The binder, a nanobody, covered a surface of a NUDIX domain-containing protein from Bacillales where a short helical stretch lies beside several strands and loops. This surface mixes aromatic, aliphatic and charged side chains.

Target sequence: MNKTIYVDWGGHNIKLTWLPSFFITDSQKVTSVHGYCFHEGKILLSYIKDRGYNFPGGHVEKGETPEQAFIREALEEGYVTGEICYLGAIEVSHEENPHFDPDGKYPVIGYQAFYRMDVTECRPFLREYEASTRIWVEPKEIPYVMDDHELALSVLKEALKKTDPLKSATVAKKSF

Starting nanobody, numbered sequentially rather than by an antibody scheme: EVQLVESGGGLVQAGGSLRLSCVASGIDFKPEKMAWYRQPPGNERDWVATIKDDKRIRADSVKGRFTVSRDNAKNTLYLQMNSLEPEDTATYYCWDSEFKIWGQGTLVTVSS

The two are predicted to dock like this:
């Protein structure tokens, strides 16, 4: 059974469902991208005012694929680049939101796409964008350091599966 | 408005102890998750310890030496620091995850 929670975003009760490995057939419904960036067994968190410490992520911009958007967000918020793989999606449902605006900028059902990055380059943190601090934490520390909802932990479980040599063909078999 | 004010920093000899306090003020302060971070001179801010519900977790670098606690009646978060080392020299910040606010920081200097 896929994990479902309700969140209050701007006074609206919104249903979120984690869908591991879910194939998104309509890319126009991907509203944002996020993911876990691994480097030497640690996970990147970036501090952004009013959001706290979280993984890189943001909206998909005009002319970008979701993958391009996540690569850009990881570079902007974390100053990292690397190999990515898709983890799945959080379905964002407004079906039970009586205040939903069907003429607004969001679809009644949209998706947040999630990725894992295996970092190949960690650049100096220049603070040119929204993030003011970058930290590296152990996966076991994520529930206590990361400032997000509990579905982010379900996504982490999927991300950790992708490091299994039997399940993924990672280039990072050799030392960096 | 909710504000966090740290205190208890200062100069201490290696091997010594300090207790930091973070007093929260505001109308309905009842934090679910609060944390201590530290920023060594010329370095990035690092996570030190978190209290979430009744669970207390700390970074491996301070395990066995630092203890986070809180007193809800006083709206105060504490960091008990024992066996201090020069590497613990930093400005220590209190963080409230619900209100997304920092305190001003309190400087801890550990001399050898």
């Amino acid at each position: 059974m896929n994990k479902t929670i309700y969140v209050d975003w701007g006074g609206h009760n919104i249903k979120l469902t984690w869908l591991p490995s879910f194939f998104i057939t309509d890319s126009q419904k991907v509203t944002s991208v996020h993911g876990y960036c691994f480097h030497e067994g640690k996970i990147l968190l970036s501090y952004i005012k009013d959001r706290g410490y979280n993984f890189p992520g943001g909206h998909v911009e005009k002319g970008e694929t979701p993958e391009q958007a996540f690569i850009r967000e990881a570079l902007e918020e974390g100053y990292v680049t690397g190999e990515i793989c898709y983890l799945g999606a959080i379905e964002v449902s407004h079906e039970e939101n009586p205040h939903f605006d069907p003429d607004g900028k969001y679809p009644v059902i949209g998706y947040q796409a999630f990725y894992r990055m295996d970092v190949t380059e960690c650049r100096p943190f220049l603070r040119e964008y929204e993030a003011s601090t970058r930290i590296w934490v152990e996966p076991k520390e994520i529930p206590y350091v990361m400032d997000d909802h509990e579905l982010a932990l379900s996504v982490l479980k999927e991300a950790l599966k992708k490091t299994d040599p039997l399940k993924s063909a990672t280039v990072a078999k050799k030392s960096f | 408005e909710v504000q966090l004010v740290e205190s208890g920093g200062g100069l201490v000899q290696a091997g010594g102890s300090l207790r930091l306090s973070c007093v929260a003020s505001g109308i309905d302060f009842k934090p679910e998750k609060m944390a201590w971070y530290r920023q060594p001179p010329g370095n990035e801010r690092d996570w030190v310890a978190t209290i979430k519900d009744d669970k207390r977790i700390r970074a491996d670098s301070v395990k066995g030496r630092f203890t986070v606690s809180r007193d809800n009646a006083k709206n105060t978060l504490y960091l008990q620091m024992n066996s201090l080392e020069p590497e613990d020299t930093a400005t220590y910040y209190c963080w409230d995850s619900e209100f997304k606010i920092w305190g001003q920081g309190t400087l801890v200097t550990v001399s050898s």

All structures and binding effects described here were computed, not measured.

In the first round, Lys55Arg/Ala59Ser/Ser97Thr was a predicted loss for binding against the starting design. In CDR2, Lys55 and Ala59 had only grazed the target's Tyr144 and Glu141, respectively, while Ser97 in CDR3 had hydrogen-bonded to its Asp147. The variant could not be placed reliably, leaving the cost of these conservative replacements unexplained.

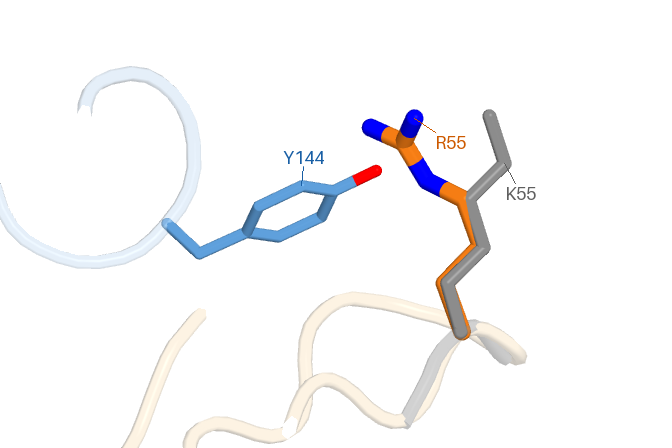
Lys55Arg near target Tyr144, overlaid on the earlier pose, with the old side chain gray, the new one orange and the target blue. Throughout, dashed lines are the polar contacts of just the one model drawn; the description keeps to bonds found in a majority of the models.

When Lys33Arg/Ser97Glu/Lys100Gln was introduced, the modelled complex was weaker. Lys33 in CDR1 had formed a salt bridge with target Asp147 and a hydrogen bond to the Met146 backbone, and Lys100 in CDR3 had rested against target Asp50 and Arg51. No dependable pose emerged, but a glutamate near Asp147 may have been repelled.

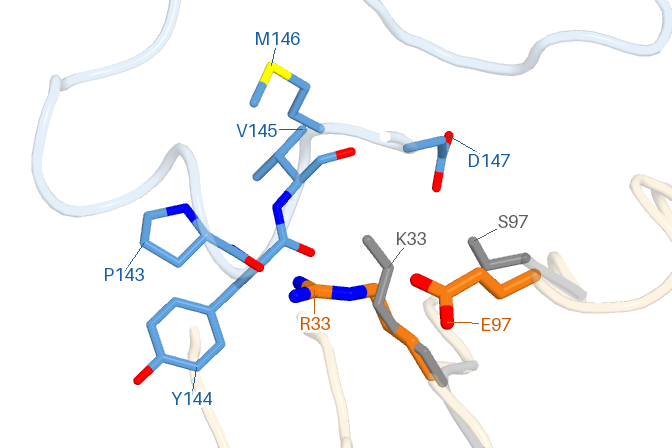
Lys33Arg and Ser97Glu overlaid on the earlier pose, beside target residues Pro143 to Asp147.

The predicted interaction of the Lys33Leu/Ile57Val variant lost strength against the current lead, still the starting design. Both Lys33 and CDR2's Ile57 had leaned on target Tyr144. Leucine cannot reproduce lysine's polar contacts, a plausible cost, although the variant's placement was uncertain.

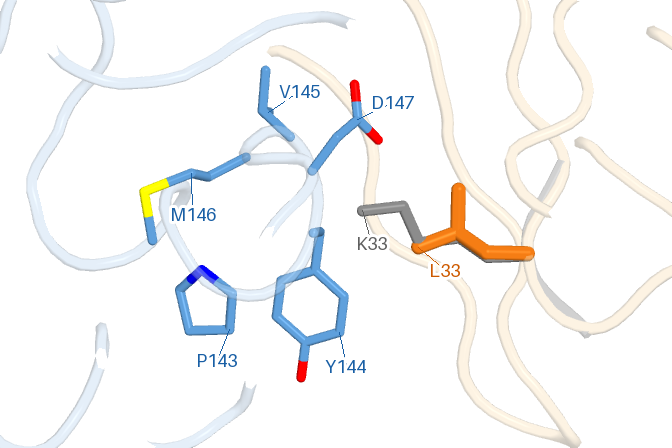
Lys33Leu overlaid on the earlier pose, with target Tyr144, Met146 and Asp147.

On introducing Ile57Asp/Trp95Ile/Lys100Trp, we saw looser predicted binding. Trp95 in CDR3 had lain against the target's Tyr47, Gly52 and Asp147, an area that isoleucine would probably cover less well. The other replacements put an acid near target Tyr144 and removed a positive charge near target Asp50. Their effects could not be separated, and no reliable pose was found.

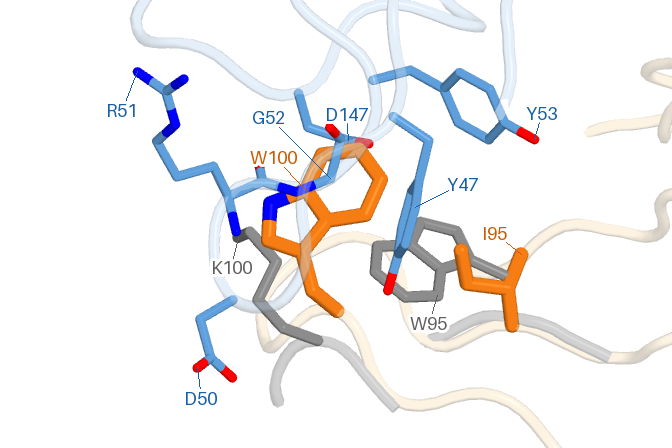
Lys100Trp and Trp95Ile overlaid on the earlier pose, with target Tyr47, Asp50, Gly52 and Asp147.

Against the target, the Ile57Gly/Ser97Phe variant was predicted to perform far better than the current lead, and both replacements were carried forward. Phe97 traded serine's hydrogen bond for packing against target Asp147, while Gly57 gave up most contact with target Tyr144. The binder's framework Trp47 now reached that tyrosine, suggesting that the helix could settle differently.

The binder's Lys33 gained a hydrogen bond to the target's Pro143 backbone, and its salt bridge with Asp147 passed to binder Lys100. Framework Trp102 lost contact with target Tyr53. Neither replacement could be credited alone.

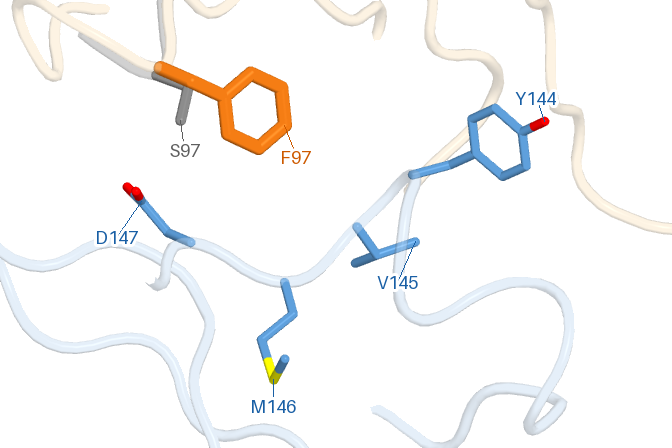
Ser97Phe beside target residues Tyr144 to Asp147.

The binder was next modified through Lys33Gln/Thr50Val/Lys100Glu, and its predicted affinity fell sharply. Thr50 in CDR2 had hydrogen-bonded to the target's Tyr144 backbone, which a valine side chain cannot do. Gln33 removed a positive charge from the end of the target helix, and Glu100 reversed the charge paired with target Asp147. With no trustworthy pose, any of these remained a possible cause.

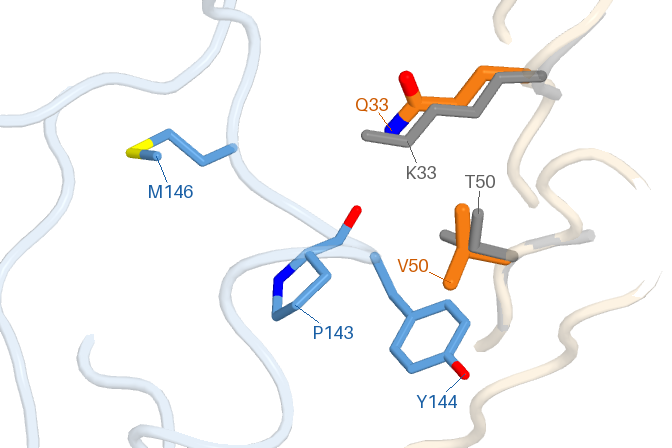
Lys33Gln and Thr50Val overlaid on the earlier pose, with target Pro143, Tyr144 and Met146.

Gly57Asp/Arg58Asn was a large loss for computed binding. These CDR2 positions had only brushed target Tyr144 and Glu141, respectively, and the new contacts were unresolved. Added bulk at position 57, or a more negative loop near Glu141, may have been responsible.

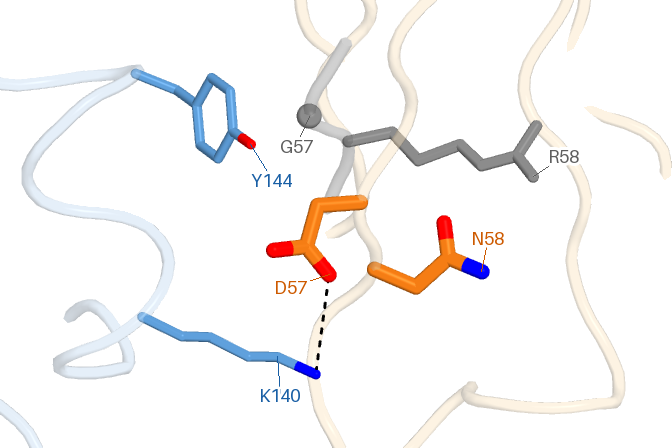
Gly57Asp and Arg58Asn with target Lys140 and Tyr144.

When Glu32Asn/Arg56Ile/Arg58Asp was introduced, the modelled complex was tighter, and this variant became the current lead. Position 32 in CDR1 made no lasting contact before or after, position 56 still skimmed target Tyr144, and position 58 lost its faint contact with target Glu141. Binder Trp102 regained target Tyr53, but the replaced residues' own contacts did not explain the gain. Arg58 was evidently dispensable here, which cast more suspicion on Asp57 in the preceding round.

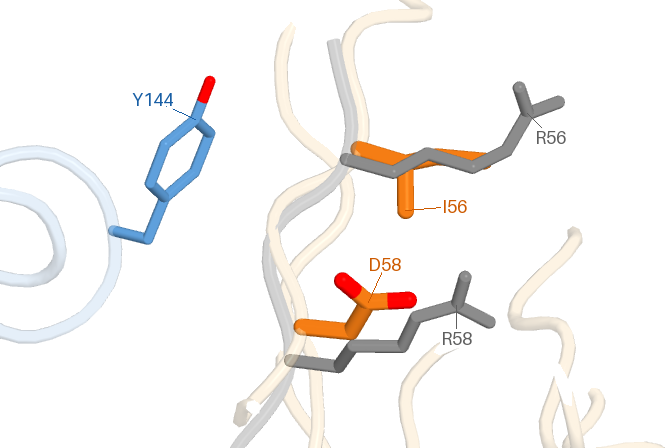
Arg56Ile and Arg58Asp near target Tyr144.

The predicted interaction of the Gly57Leu variant lost much strength against the current lead. Leucine pressed against target Glu141 and Tyr144, and binder Lys52 also met that tyrosine, but Trp47 lost its contact with it. This single replacement suggested that a side chain at position 57 competed with Trp47 for the helix, so that added contacts came at a net cost.

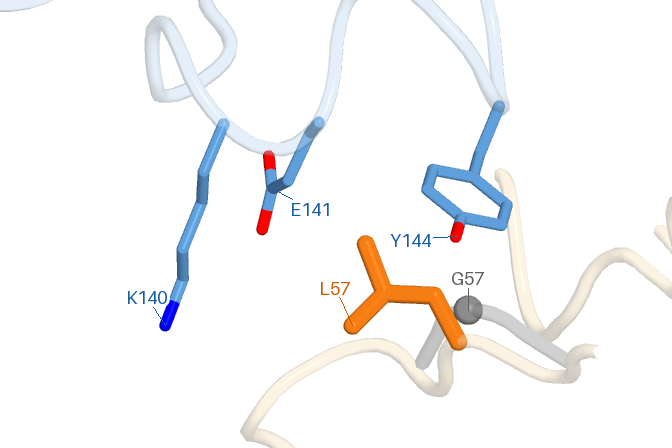
Gly57Leu with target Lys140, Glu141 and Tyr144.

On introducing Ile56Gly/Gly57Phe/Lys100Leu, we saw much looser predicted binding. The variant had no well-defined pose. Phenylalanine probably crowded target Tyr144, and Leu100 could not keep lysine's salt bridge with target Asp147.

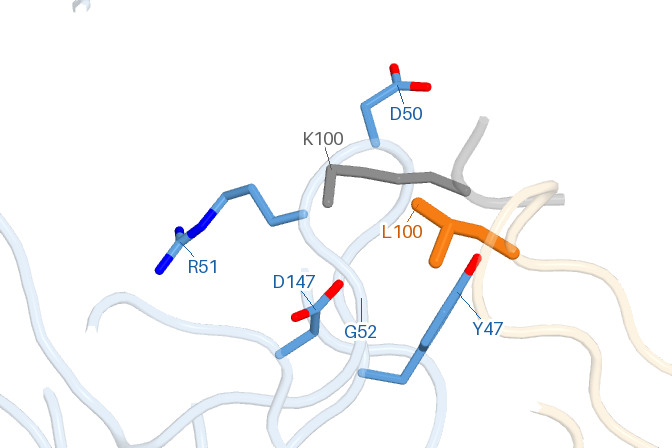
Lys100Leu with target Tyr47, Asp50, Arg51 and Asp147.

Against the target, the Gly57Ala/Lys100Pro variant was predicted to perform far worse than the current lead. The binder sat differently, with Ala57 against target Tyr144 and Pro100 against target Thr133 instead of Asp50, Arg51 and Asp147. Proline removes the charge and restricts the backbone, so this round did not establish whether alanine alone was harmful.

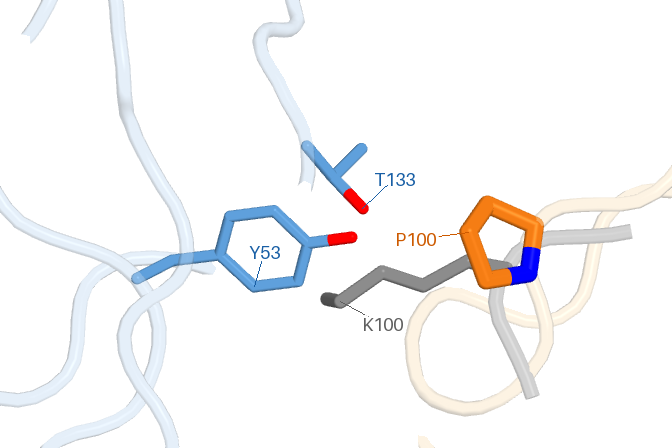
Lys100Pro with target Tyr53 and Thr133, the earlier binder overlaid on the new pose.

The binder was then modified through Gly57Trp alone, and its expected affinity dropped steeply. No reliable placement was obtained. As with leucine, the simplest inference was that this arrangement left little room for a large side chain beside target Tyr144.

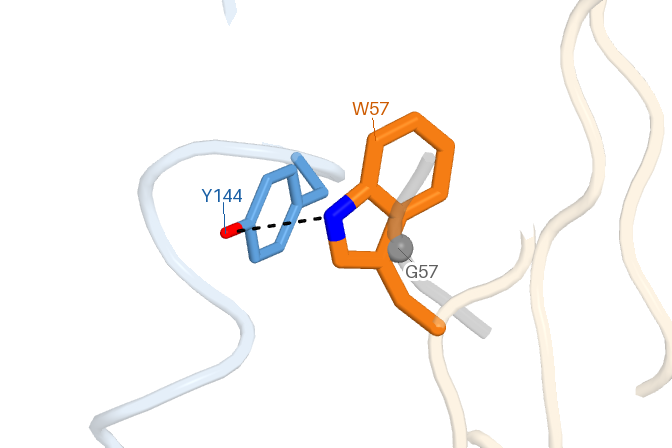
Gly57Trp beside target Tyr144.

Thr50Ile/Trp95Thr was a large predicted loss for binding. In an altered pose, Ile50 still touched target Tyr144 but lacked the hydrogen bond to its backbone. Thr95 made no persistent contact where tryptophan had covered target Tyr47 and Gly52. Either the missing hydroxyl at position 50 or the missing ring at position 95 could have unseated the binder.

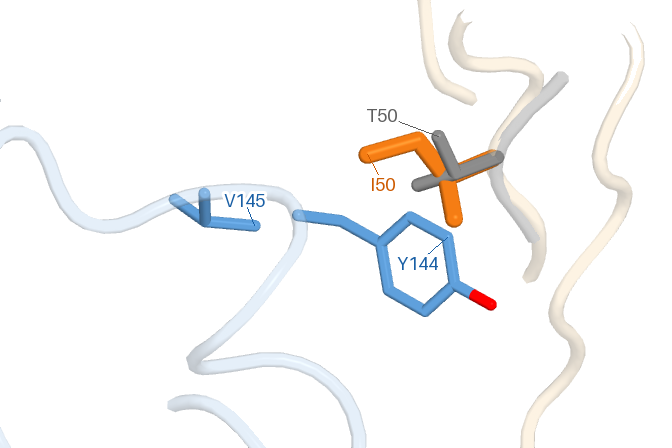
Thr50Ile with target Tyr144 and Val145, the earlier binder overlaid on the new pose.

When Ile56Pro/Gly57Phe/Lys100Gly was introduced, the modelled complex was much weaker. Its geometry was uncertain, but glycine had no side chain to offer target Asp50, Arg51 or Asp147. Bulk at position 57 and a proline beside it may also have distorted CDR2.

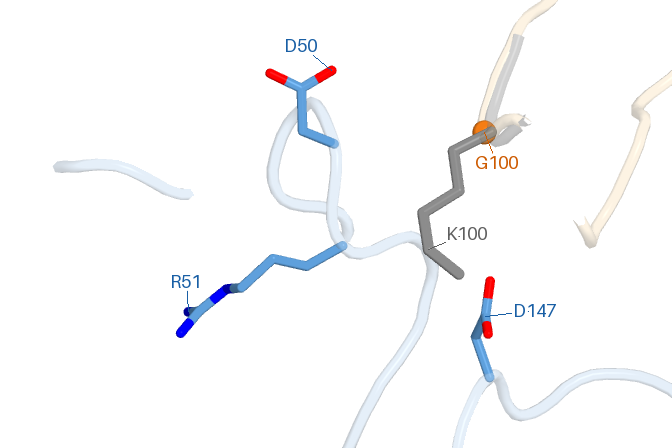
Lys100Gly overlaid on the earlier pose, with target Asp50, Arg51 and Asp147.

The predicted interaction of the Ala59Arg variant gained greatly in strength over the current lead, and the replacement was kept. Alanine had scarcely reached Glu141 on the target helix, whereas the long, positive arginine formed a salt bridge with it. The framework engaged as well: the backbone of binder Arg45 hydrogen-bonded to target Tyr53, and binder Asp46 settled against target Ile135.

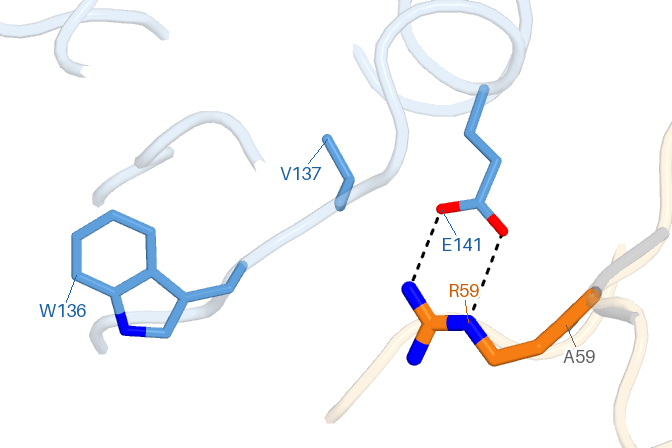
Ala59Arg with target Trp136, Val137 and Glu141.

On introducing Arg59Lys, we saw looser predicted binding. Lysine retained the salt bridge with target Glu141, but the new contacts of binder Arg45 and Asp46 disappeared. Charge alone therefore seemed insufficient, and arginine's longer reach and broad guanidinium group may have seated the framework better.

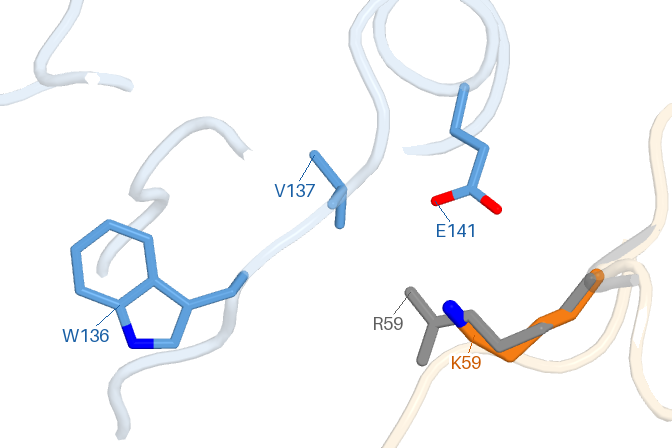
Arg59Lys with target Trp136, Val137 and Glu141.

The best design was the Ala59Arg variant, which carried Glu32Asn/Arg56Ile/Ile57Gly/Arg58Asp/Ala59Arg/Ser97Phe in all. It was predicted to bind far better than the start, with a confidently modelled interface.

Final sequence: EVQLVESGGGLVQAGGSLRLSCVASGIDFKPNKMAWYRQPPGNERDWVATIKDDKIGDRDSVKGRFTVSRDNAKNTLYLQMNSLEPEDTATYYCWDFEFKIWGQGTLVTVSS

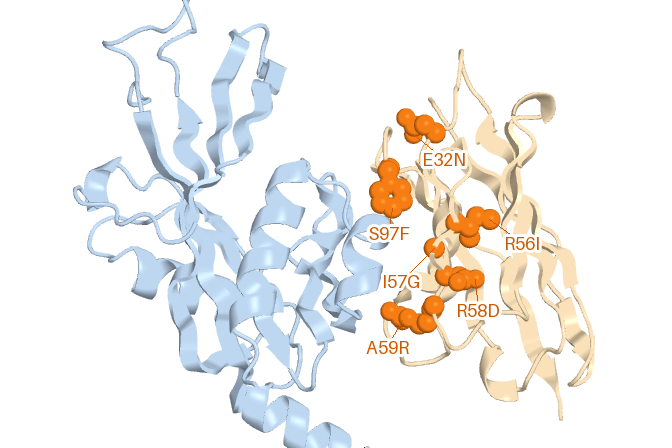
The final complex, with the target pale blue, the binder pale orange and side chains that differ from the start as orange spheres.

Along the target helix, the predictions favored a binder with arginine at position 59 to pair with Glu141, and glycine at position 57, apparently leaving room for Trp47 to meet target Tyr144. Binder Lys33 and Thr50 supplied hydrogen bonds to the target backbone, and Phe97 lay against target Val145 and Asp147. On the strands, the binder's aromatic Tyr37, Trp95 and Trp102 together covered target Tyr47, Gly52 and Tyr53. Binder Lys100 rested on target Asp50 and Arg51, although its salt bridge was absent from the final model. Framework Glu44 and Asp60, never varied, paired with target Arg127 and Lys140, respectively.

The predictions disfavored bulky side chains at position 57 and, less strongly, lysine in place of Arg59. They also favored keeping Lys33, Thr50, Trp95 and Lys100, with the caveat that each was replaced only in combination with other changes.